Biochemist: The target is an IrmA family protein from Sutterella wadsworthensis, and the binder is a nanobody facing a site made mostly of strands.

The target sequence is: MKKILLSSLLFLTVCVAHADDRRIFMRNIDISLAGQGYCSYIFSLMASDPFDNPLEIEIGFYQGNKLASKGMMEVKPFGHARANQKQYSFAECSCEFDVSEAKVLRIWEIENDKKTPLSLDVIVPDEIFKPIVVVR

The starting nanobody is: QVQLVESGGGLVQPGGSLRLSCAASGFTLSNYIMSWVRQAPGEGFEWVSSIFSNGYVLDGDSAKGRFTTSRDDAKNTLYLQMSNLQPEDTGVYYCATKDYDDYGNPTESWGQGTQVTVSS

Backbone model:
């Protein structure tokens, strides 16, 4: 009579994800035709707290449930003065797509050329504006 | 008090170059979308270019290949470097801000403009 001993108990160290209480309010405010068939989706970004490092935001442009393309948006550091907590950037997608939403896929903080992922909770979408919605 | 003052316009021959400046006071340029806009005699306004907070530039058709928009944040000054100027580039060149209020309504501030005249 063979006894099967499965007595290996592996203690997993639970790594708590970094809690980031900083927020960036993100809105699509306009679309500009940049020529050559590309549409520039213009975003406002308003930080609740300073960001001393540049950010990179990967955006998925969706037509309904289908990912049409991805764009990368560079974000300069947000300053400490209230007047410097707001900025404007854009990302491009082919005008051939009837884009309905811009989904934030990933966000990084850049320090000395090293990318550190941030939680998507950093992005707070604001859906007051049209032409398209921002989601996370 | 928001103020925009353009300078650097003048008379040039075809093929010539000019650099326009827009000195801003009362606000930080990089917190806004900054634009160059022009108006030829007897015509409507034409968008030339815009520069965004991250320093990226969108060029209108008139600027592509000939004009370079840049910003010096330390001087709070916007620039338009124009090259290979042609008579059709004649007009008044304005710098303008674009911002949006909490309700998403656009707001704009304009400078007085600087005259560019291209003639042989």
């Amino acid at each position: 009579m063979k006894k099967i001993l499965l007595s290996s108990l592996l203690f997993l160290t639970v790594c708590v994800a970094h809690a980031d209480d900083r927020r960036i309010f993100m809105r699509n405010i306009d679309i500009s035709l940049a020529g050559q068939g590309y549409c520039s989706y213009i975003f406002s970004l308003m930080a609740s707290d300073p960001f001393d490092n540049p950010l990179e935001i990967e955006i998925g442009f969706y037509q309904g449930n289908k990912l049409a393309s991805k764009g990368m948006m560079e974000v300069k550091p947000f300053g400490h003065a209230r007047a410097n907590q707001k900025q404007y950037s854009f990302a491009e997608c082919s005008c051939e797509f009837d884009v309905s939403e811009a989904k934030v896929l990933r966000i990084w903080e850049i320090e000395n050329d090293k990318k550190t992922p941030l939680s998507l909770d950093v992005i707070v979408p604001d859906e007051i504006f049209k032409p398209i919605v921002v989601v996370r | 008090q928001v103020q925009l003052v353009e300078s650097g316009g003048g008379l040039v021959q075809p093929g010539g170059s000019l650099r326009l400046s827009c000195a801003a006071s009362g606000f930080t340029l990089s917190n806004y979308i900054m634009s160059w806009v022009r108006q030829a005699p007897g015509e409507g306004f034409e968008w030339v270019s815009s520069i965004f907070s991250n320093g990226y530039v969108l060029d209108g058709d008139s600027a592509k290949g000939r004009f370079t928009t840049s910003r010096d944040d330390a001087k709070n000054t916007l620039y338009l470097q124009m090259s290979n100027l042609q008579p059709e580039d004649t007009g008044v060149y304005y710098c303008a801000t674009k911002d949006y209020d909490d309700y998403g309504n656009p707001t704009e501030s304009w400078g007085q403009g600087t005259q560019v005249t291209v003639s042989s």

What does the site offer?

Structural biologist: The target's strands present hydrophobic Ile29, Ile42, Tyr88 and Phe90 alongside charged Asp30, Glu74 and Lys86. Its loops add Lys76, Asn84 and Phe129. Numbering runs sequentially along each chain, without an antibody scheme. All structures and binding effects here are computed predictions, not experimental measurements.

Biochemist: What does p.Tyr103Asp do in the binder's CDR3?

Structural biologist: Predicted binding is far weaker than for the starting design. Binder Tyr103 only grazes target Ile128 and Phe129, yet with aspartate the nanobody cannot be placed reliably. Such light contacts do not explain so large a loss.

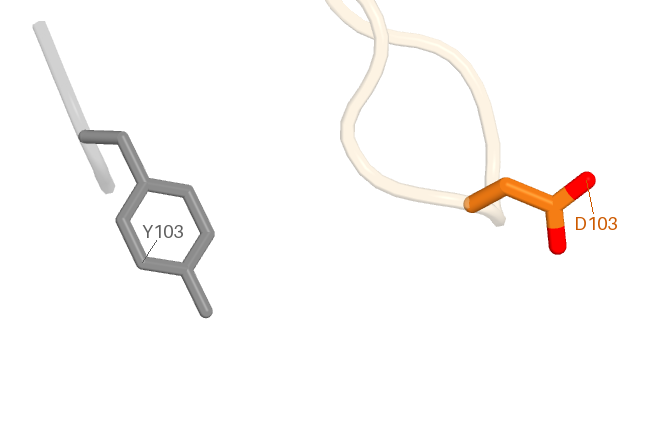
Close-up of p.Tyr103Asp laid onto the earlier pose, with the old side chain gray and the new one orange; target residues, blue when drawn, are too distant to appear. In every panel, a dashed line is a polar contact in that particular model; some don't hold up in repeat predictions, and the text doesn't count them.

Biochemist: And p.Asn31Met, in CDR1?

Structural biologist: It is expected to reduce affinity sharply. Binder Asn31 rests against target Asn84 and hydrogen-bonds to it and to the backbone of Ala83. The methionine candidate has no dependable pose, perhaps because its longer, nonpolar side chain suits this polar loop poorly.

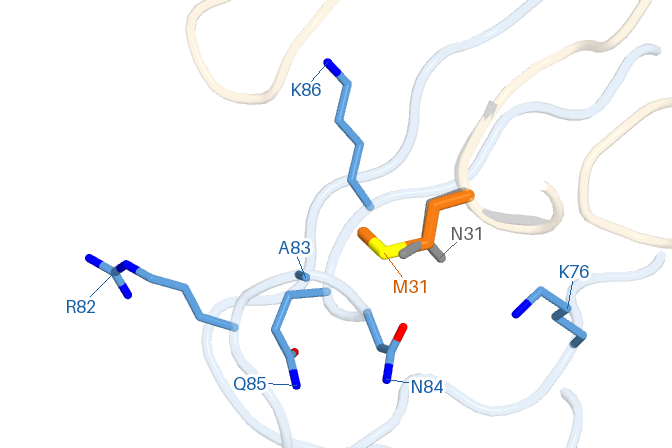
The p.Asn31Met substitution on the earlier pose, near target Lys76, Ala83, Asn84 and Lys86.

Biochemist: How does p.Phe52Tyr fare in CDR2?

Structural biologist: This candidate is predicted to bind much worse. Either ring lies against target Ile42, Tyr88, Ser89 and Phe90. Elsewhere, binder Ser30 gains contact with target Lys76, while binder Asn31 loses its hydrogen bonds to target Ala83 and Asn84. The added hydroxyl may be hard to accommodate in this largely hydrophobic patch, shifting the nanobody.

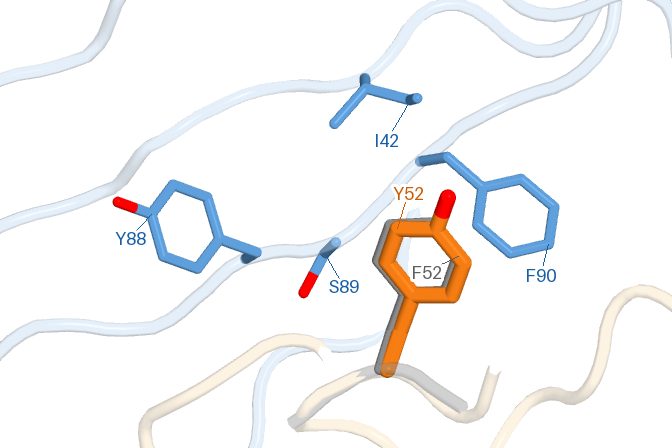
The p.Phe52Tyr substitution among target Ile42, Tyr88, Ser89 and Phe90.

Biochemist: What about p.Val57Thr, also in CDR2?

Structural biologist: It is expected to enhance affinity, and this candidate becomes the current lead. Threonine keeps valine's branched shape but replaces a methyl with a hydroxyl. Both merely brush target Phe90, although binder Asn54 now settles against target Glu74. The benefit may therefore be indirect, through the way the loop sits.

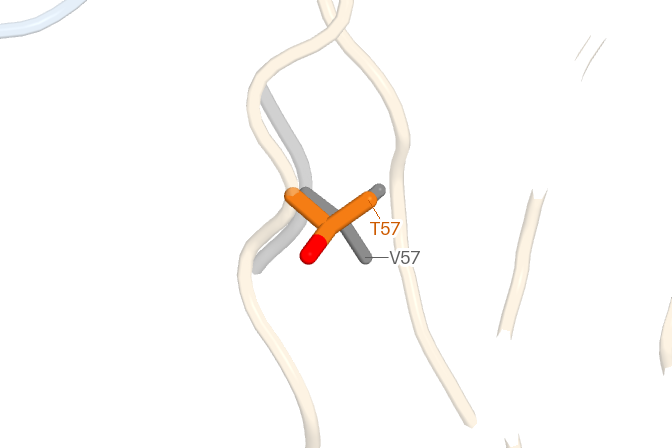
The p.Val57Thr substitution, with no target residue near enough to draw.

Biochemist: With Thr57 carried forward, what does p.Asn31Met do?

Structural biologist: Predicted binding is again far weaker. In the current lead, binder Asn31 only skims target Lys76, Lys86 and Tyr88, but methionine still leaves the binding arrangement uncertain. Lost hydrogen bonds alone therefore cannot explain both results; size or polarity may matter too.

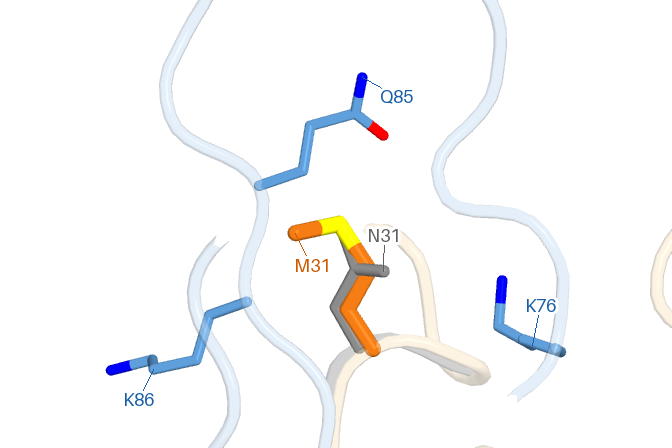
The p.Asn31Met substitution on the earlier pose, beside target Lys76, Gln85 and Lys86.

Biochemist: What happens with p.Ile33Leu in CDR1?

Structural biologist: It is predicted to bind far worse than the current lead. Binder Ile33 sits against target Tyr88, whereas leucine yields no trustworthy placement. These side chains are hydrophobic isomers, which suggests that the position of the branch matters beside this ring.

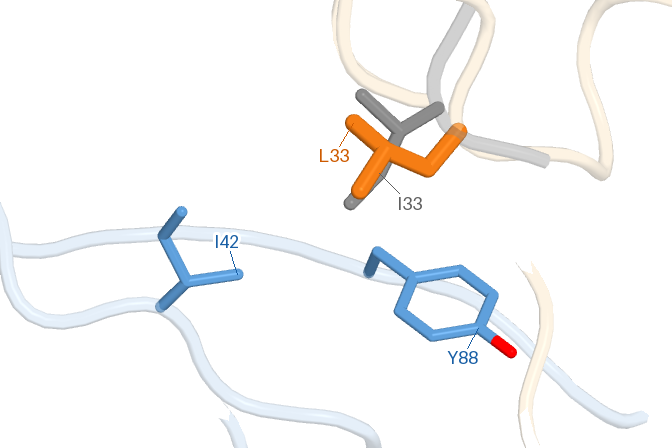
The p.Ile33Leu substitution next to target Ile42 and Tyr88.

Biochemist: And p.Phe52His?

Structural biologist: That is expected to reduce affinity greatly. Phenylalanine's fit against target Ile42, Tyr88, Ser89 and Phe90 gives way to an uncertain pose. Histidine is aromatic too, but its smaller, more polar ring probably covers this patch less well.

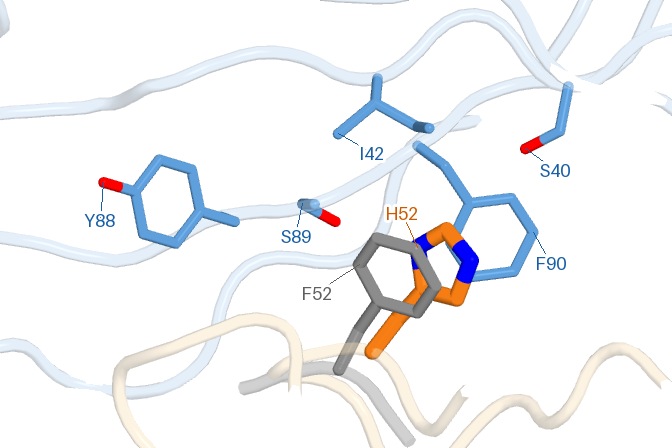
The p.Phe52His substitution with target Ser40, Ile42, Tyr88, Ser89 and Phe90.

Biochemist: How does p.Leu58Ile in CDR2 compare?

Structural biologist: Predicted binding is about the same, so the current lead keeps leucine. Both isomers lean on target Ser40 and Phe90, and binder Asn31 gains a hydrogen bond to target Lys76. Branching seems less critical here than at binder position 33.

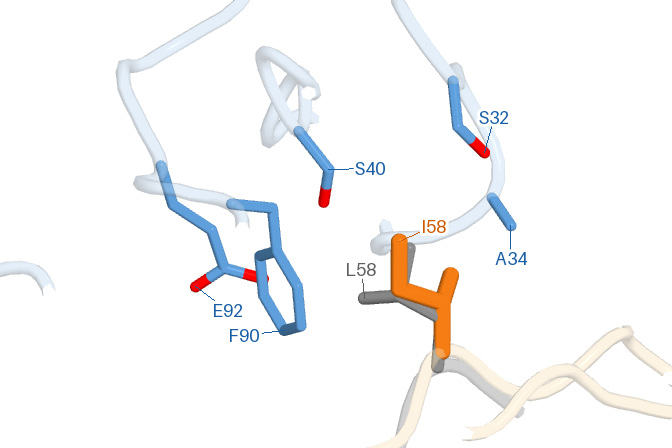
The p.Leu58Ile substitution near target Ser32, Ala34, Ser40, Phe90 and Glu92.

Biochemist: What comes of p.Phe52Gln?

Structural biologist: The candidate is predicted to bind much worse, and no convincing complex emerges. Glutamine's flexible, polar side chain presumably cannot replace the broad nonpolar face that phenylalanine offers target Ile42, Tyr88 and Phe90.

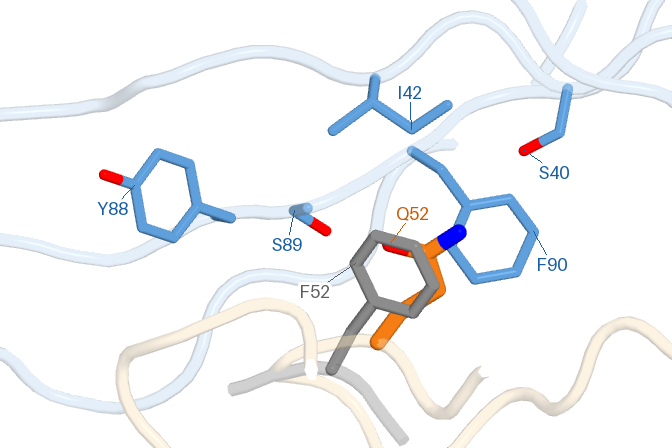
The p.Phe52Gln substitution amid target Ser40, Ile42, Tyr88, Ser89 and Phe90.

Biochemist: And p.Tyr56Lys, in CDR2?

Structural biologist: Predicted binding is stronger, and Lys56 joins Thr57 in the current lead. Binder Tyr56 hydrogen-bonds to target Glu74 and lies against both Glu74 and Phe90. Lysine makes a salt bridge with that glutamate while keeping contact with target Phe90. It probably suits this spot because its positive tip complements the acid and its hydrocarbon stem can rest on the ring.

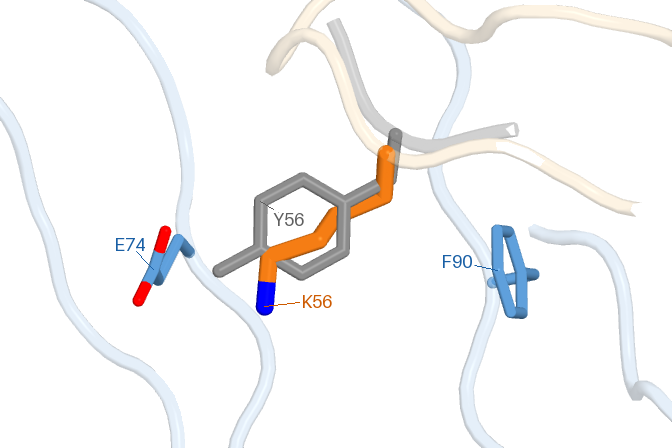
The p.Tyr56Lys substitution beside target Glu74 and Phe90.

Biochemist: What does p.Leu29Phe do in CDR1?

Structural biologist: It is expected to reduce affinity. Neither residue touches the target consistently, but binder Ser30 loses contact with target Lys76, and binder Ser53 loses its hydrogen bonds to the backbone of target Tyr88. The bulkier ring may reshape CDR1 and disturb neighboring CDR2.

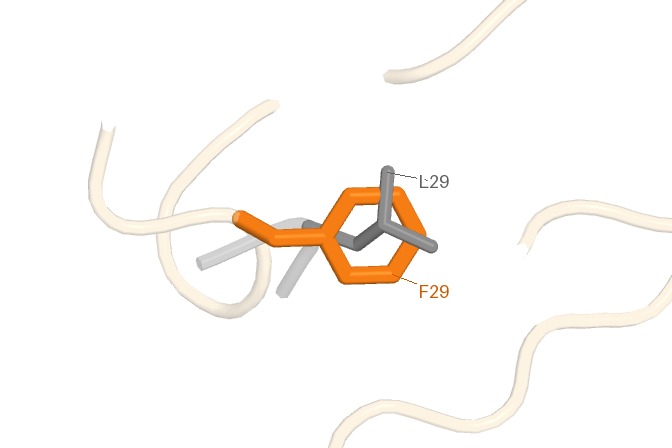
The p.Leu29Phe substitution, with no target residue close enough to show.

Biochemist: How about p.Asn54Thr in CDR2?

Structural biologist: This candidate is predicted to bind worse. Binder Asn54 nestles against target Glu74, hydrogen-bonding to its backbone and to target Ser89. Threonine contacts target Glu74 and Val75 but makes neither bond, plausibly because its short, branched side chain lacks the amide's reach.

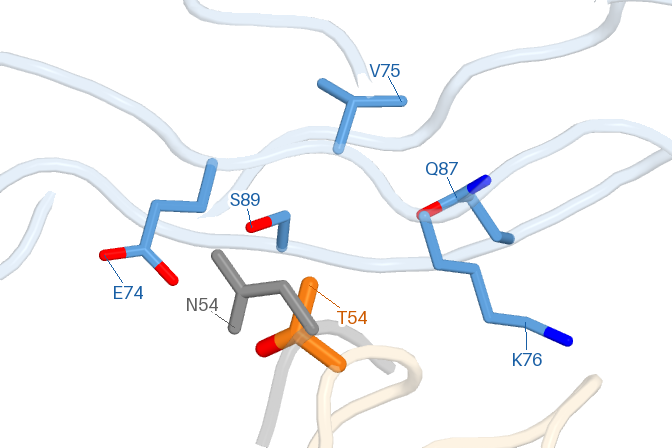
The p.Asn54Thr substitution with target Glu74, Val75, Lys76, Gln87 and Ser89.

Biochemist: What is the effect of p.Thr28Leu in CDR1?

Structural biologist: Expected affinity is essentially unchanged, and the substitution is not kept. Either residue makes only glancing contact with target Asn84. Binder Lys98 gains a salt bridge to target Asp30, while binder Tyr100 loses a backbone hydrogen bond to target Lys86, changes that may offset each other.

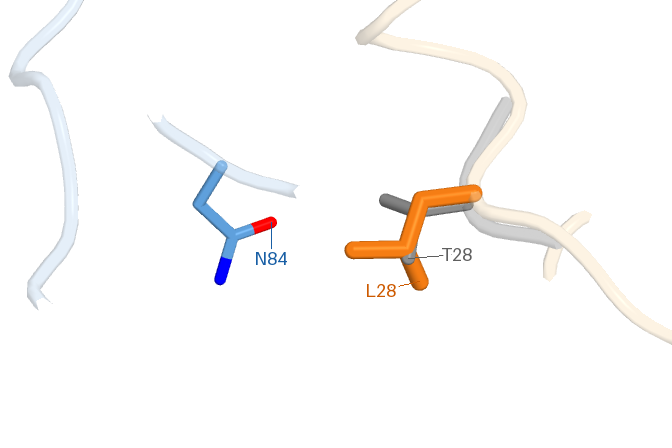
The p.Thr28Leu substitution near target Asn84.

Biochemist: What does p.Tyr103Asp do in the current lead?

Structural biologist: Predicted binding is about level this time, and tyrosine stays. Binder Tyr103 now rests on target Phe129, which aspartate scarcely reaches. The contacts do not explain why the same substitution is so costly in the starting design. Its effect may depend on the rest of the binder, or reflect uncertainty in the predictions.

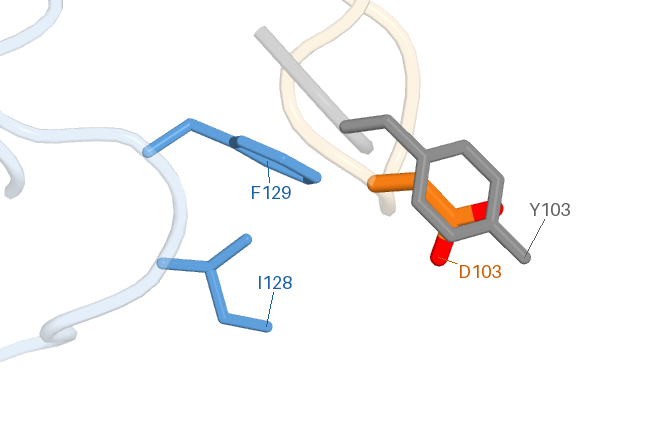
The p.Tyr103Asp substitution beside target Ile128 and Phe129.

Biochemist: And p.Phe52Leu?

Structural biologist: It is expected to reduce affinity markedly. Phenylalanine still meets target Ile42, Tyr88, Ser89 and Phe90 in the current lead, but the leucine candidate has no reliable placement. Hydrophobicity alone appears insufficient without the ring's size and flatness.

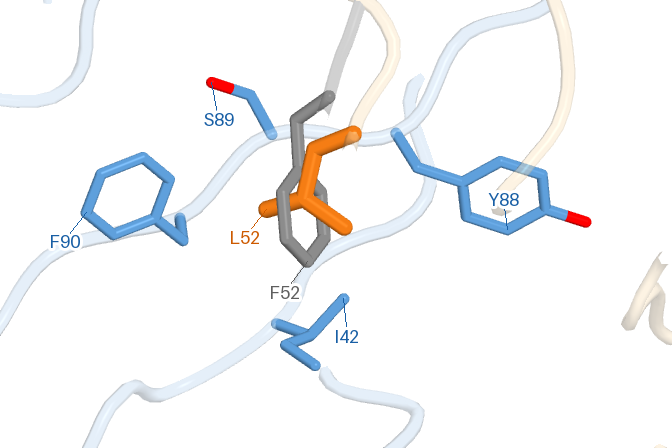
The p.Phe52Leu substitution among target Ile42, Tyr88, Ser89 and Phe90.

Biochemist: What about p.Phe52Gly?

Structural biologist: Predicted binding is far weaker, with the pose left unresolved. Glycine removes the side chain that covers that same target patch, probably leaving a gap and making CDR2 more flexible.

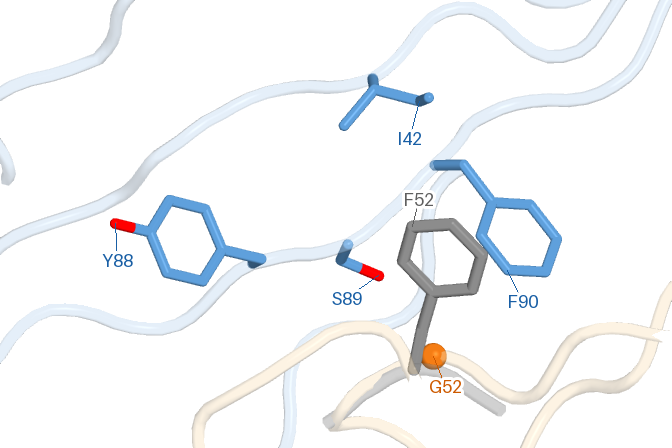
The p.Phe52Gly substitution with target Ile42, Tyr88, Ser89 and Phe90.

Biochemist: Which candidate is best overall?

Structural biologist: The one carrying p.Tyr56Lys + p.Val57Thr. It is predicted to bind far better than the starting design, although confidence in its modelled interface is moderate.

Its sequence is: QVQLVESGGGLVQPGGSLRLSCAASGFTLSNYIMSWVRQAPGEGFEWVSSIFSNGKTLDGDSAKGRFTTSRDDAKNTLYLQMSNLQPEDTGVYYCATKDYDDYGNPTESWGQGTQVTVSS

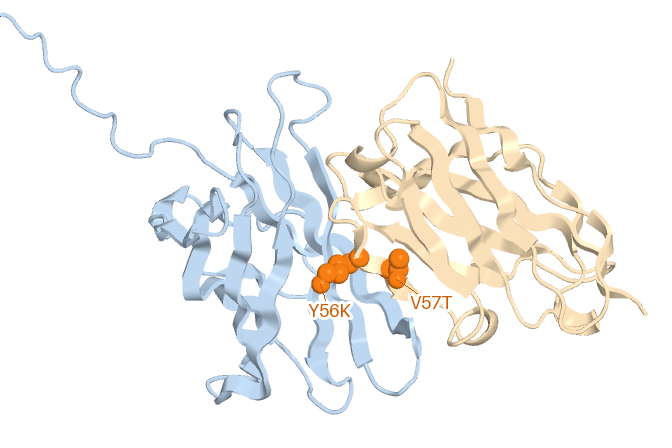
The whole final complex, with the target pale blue, the binder pale orange and the side chains of binder Lys56 and Thr57 as orange spheres.

Biochemist: So what does this target want from a binder?

Structural biologist: The predictions favor a closely fitted hydrophobic center. Binder Phe52 covers target Ile42, Tyr88 and Phe90, flanked by binder Ile33 against target Tyr88 and by leucine or isoleucine at binder position 58 against target Phe90.

Around it, they favor polar partners: binder Lys56 for target Glu74, binder Asn54 for the Glu74 backbone and target Ser89, and binder Asn31 near target Asn84. Threonine is preferred to valine at binder position 57, probably indirectly. In the final model, binder Ser53 also bonds to the backbone of target Tyr88, binder Asp99 pairs with target Lys86, and binder Tyr100 lies against target Ile29 and Tyr88, though no substitution tests those positions.

The predictions argue most consistently against replacing binder Phe52, even with tyrosine. They also disfavor methionine at binder position 31, leucine at 33, threonine at 54 and phenylalanine at 29, while aspartate at 103 is neutral at best.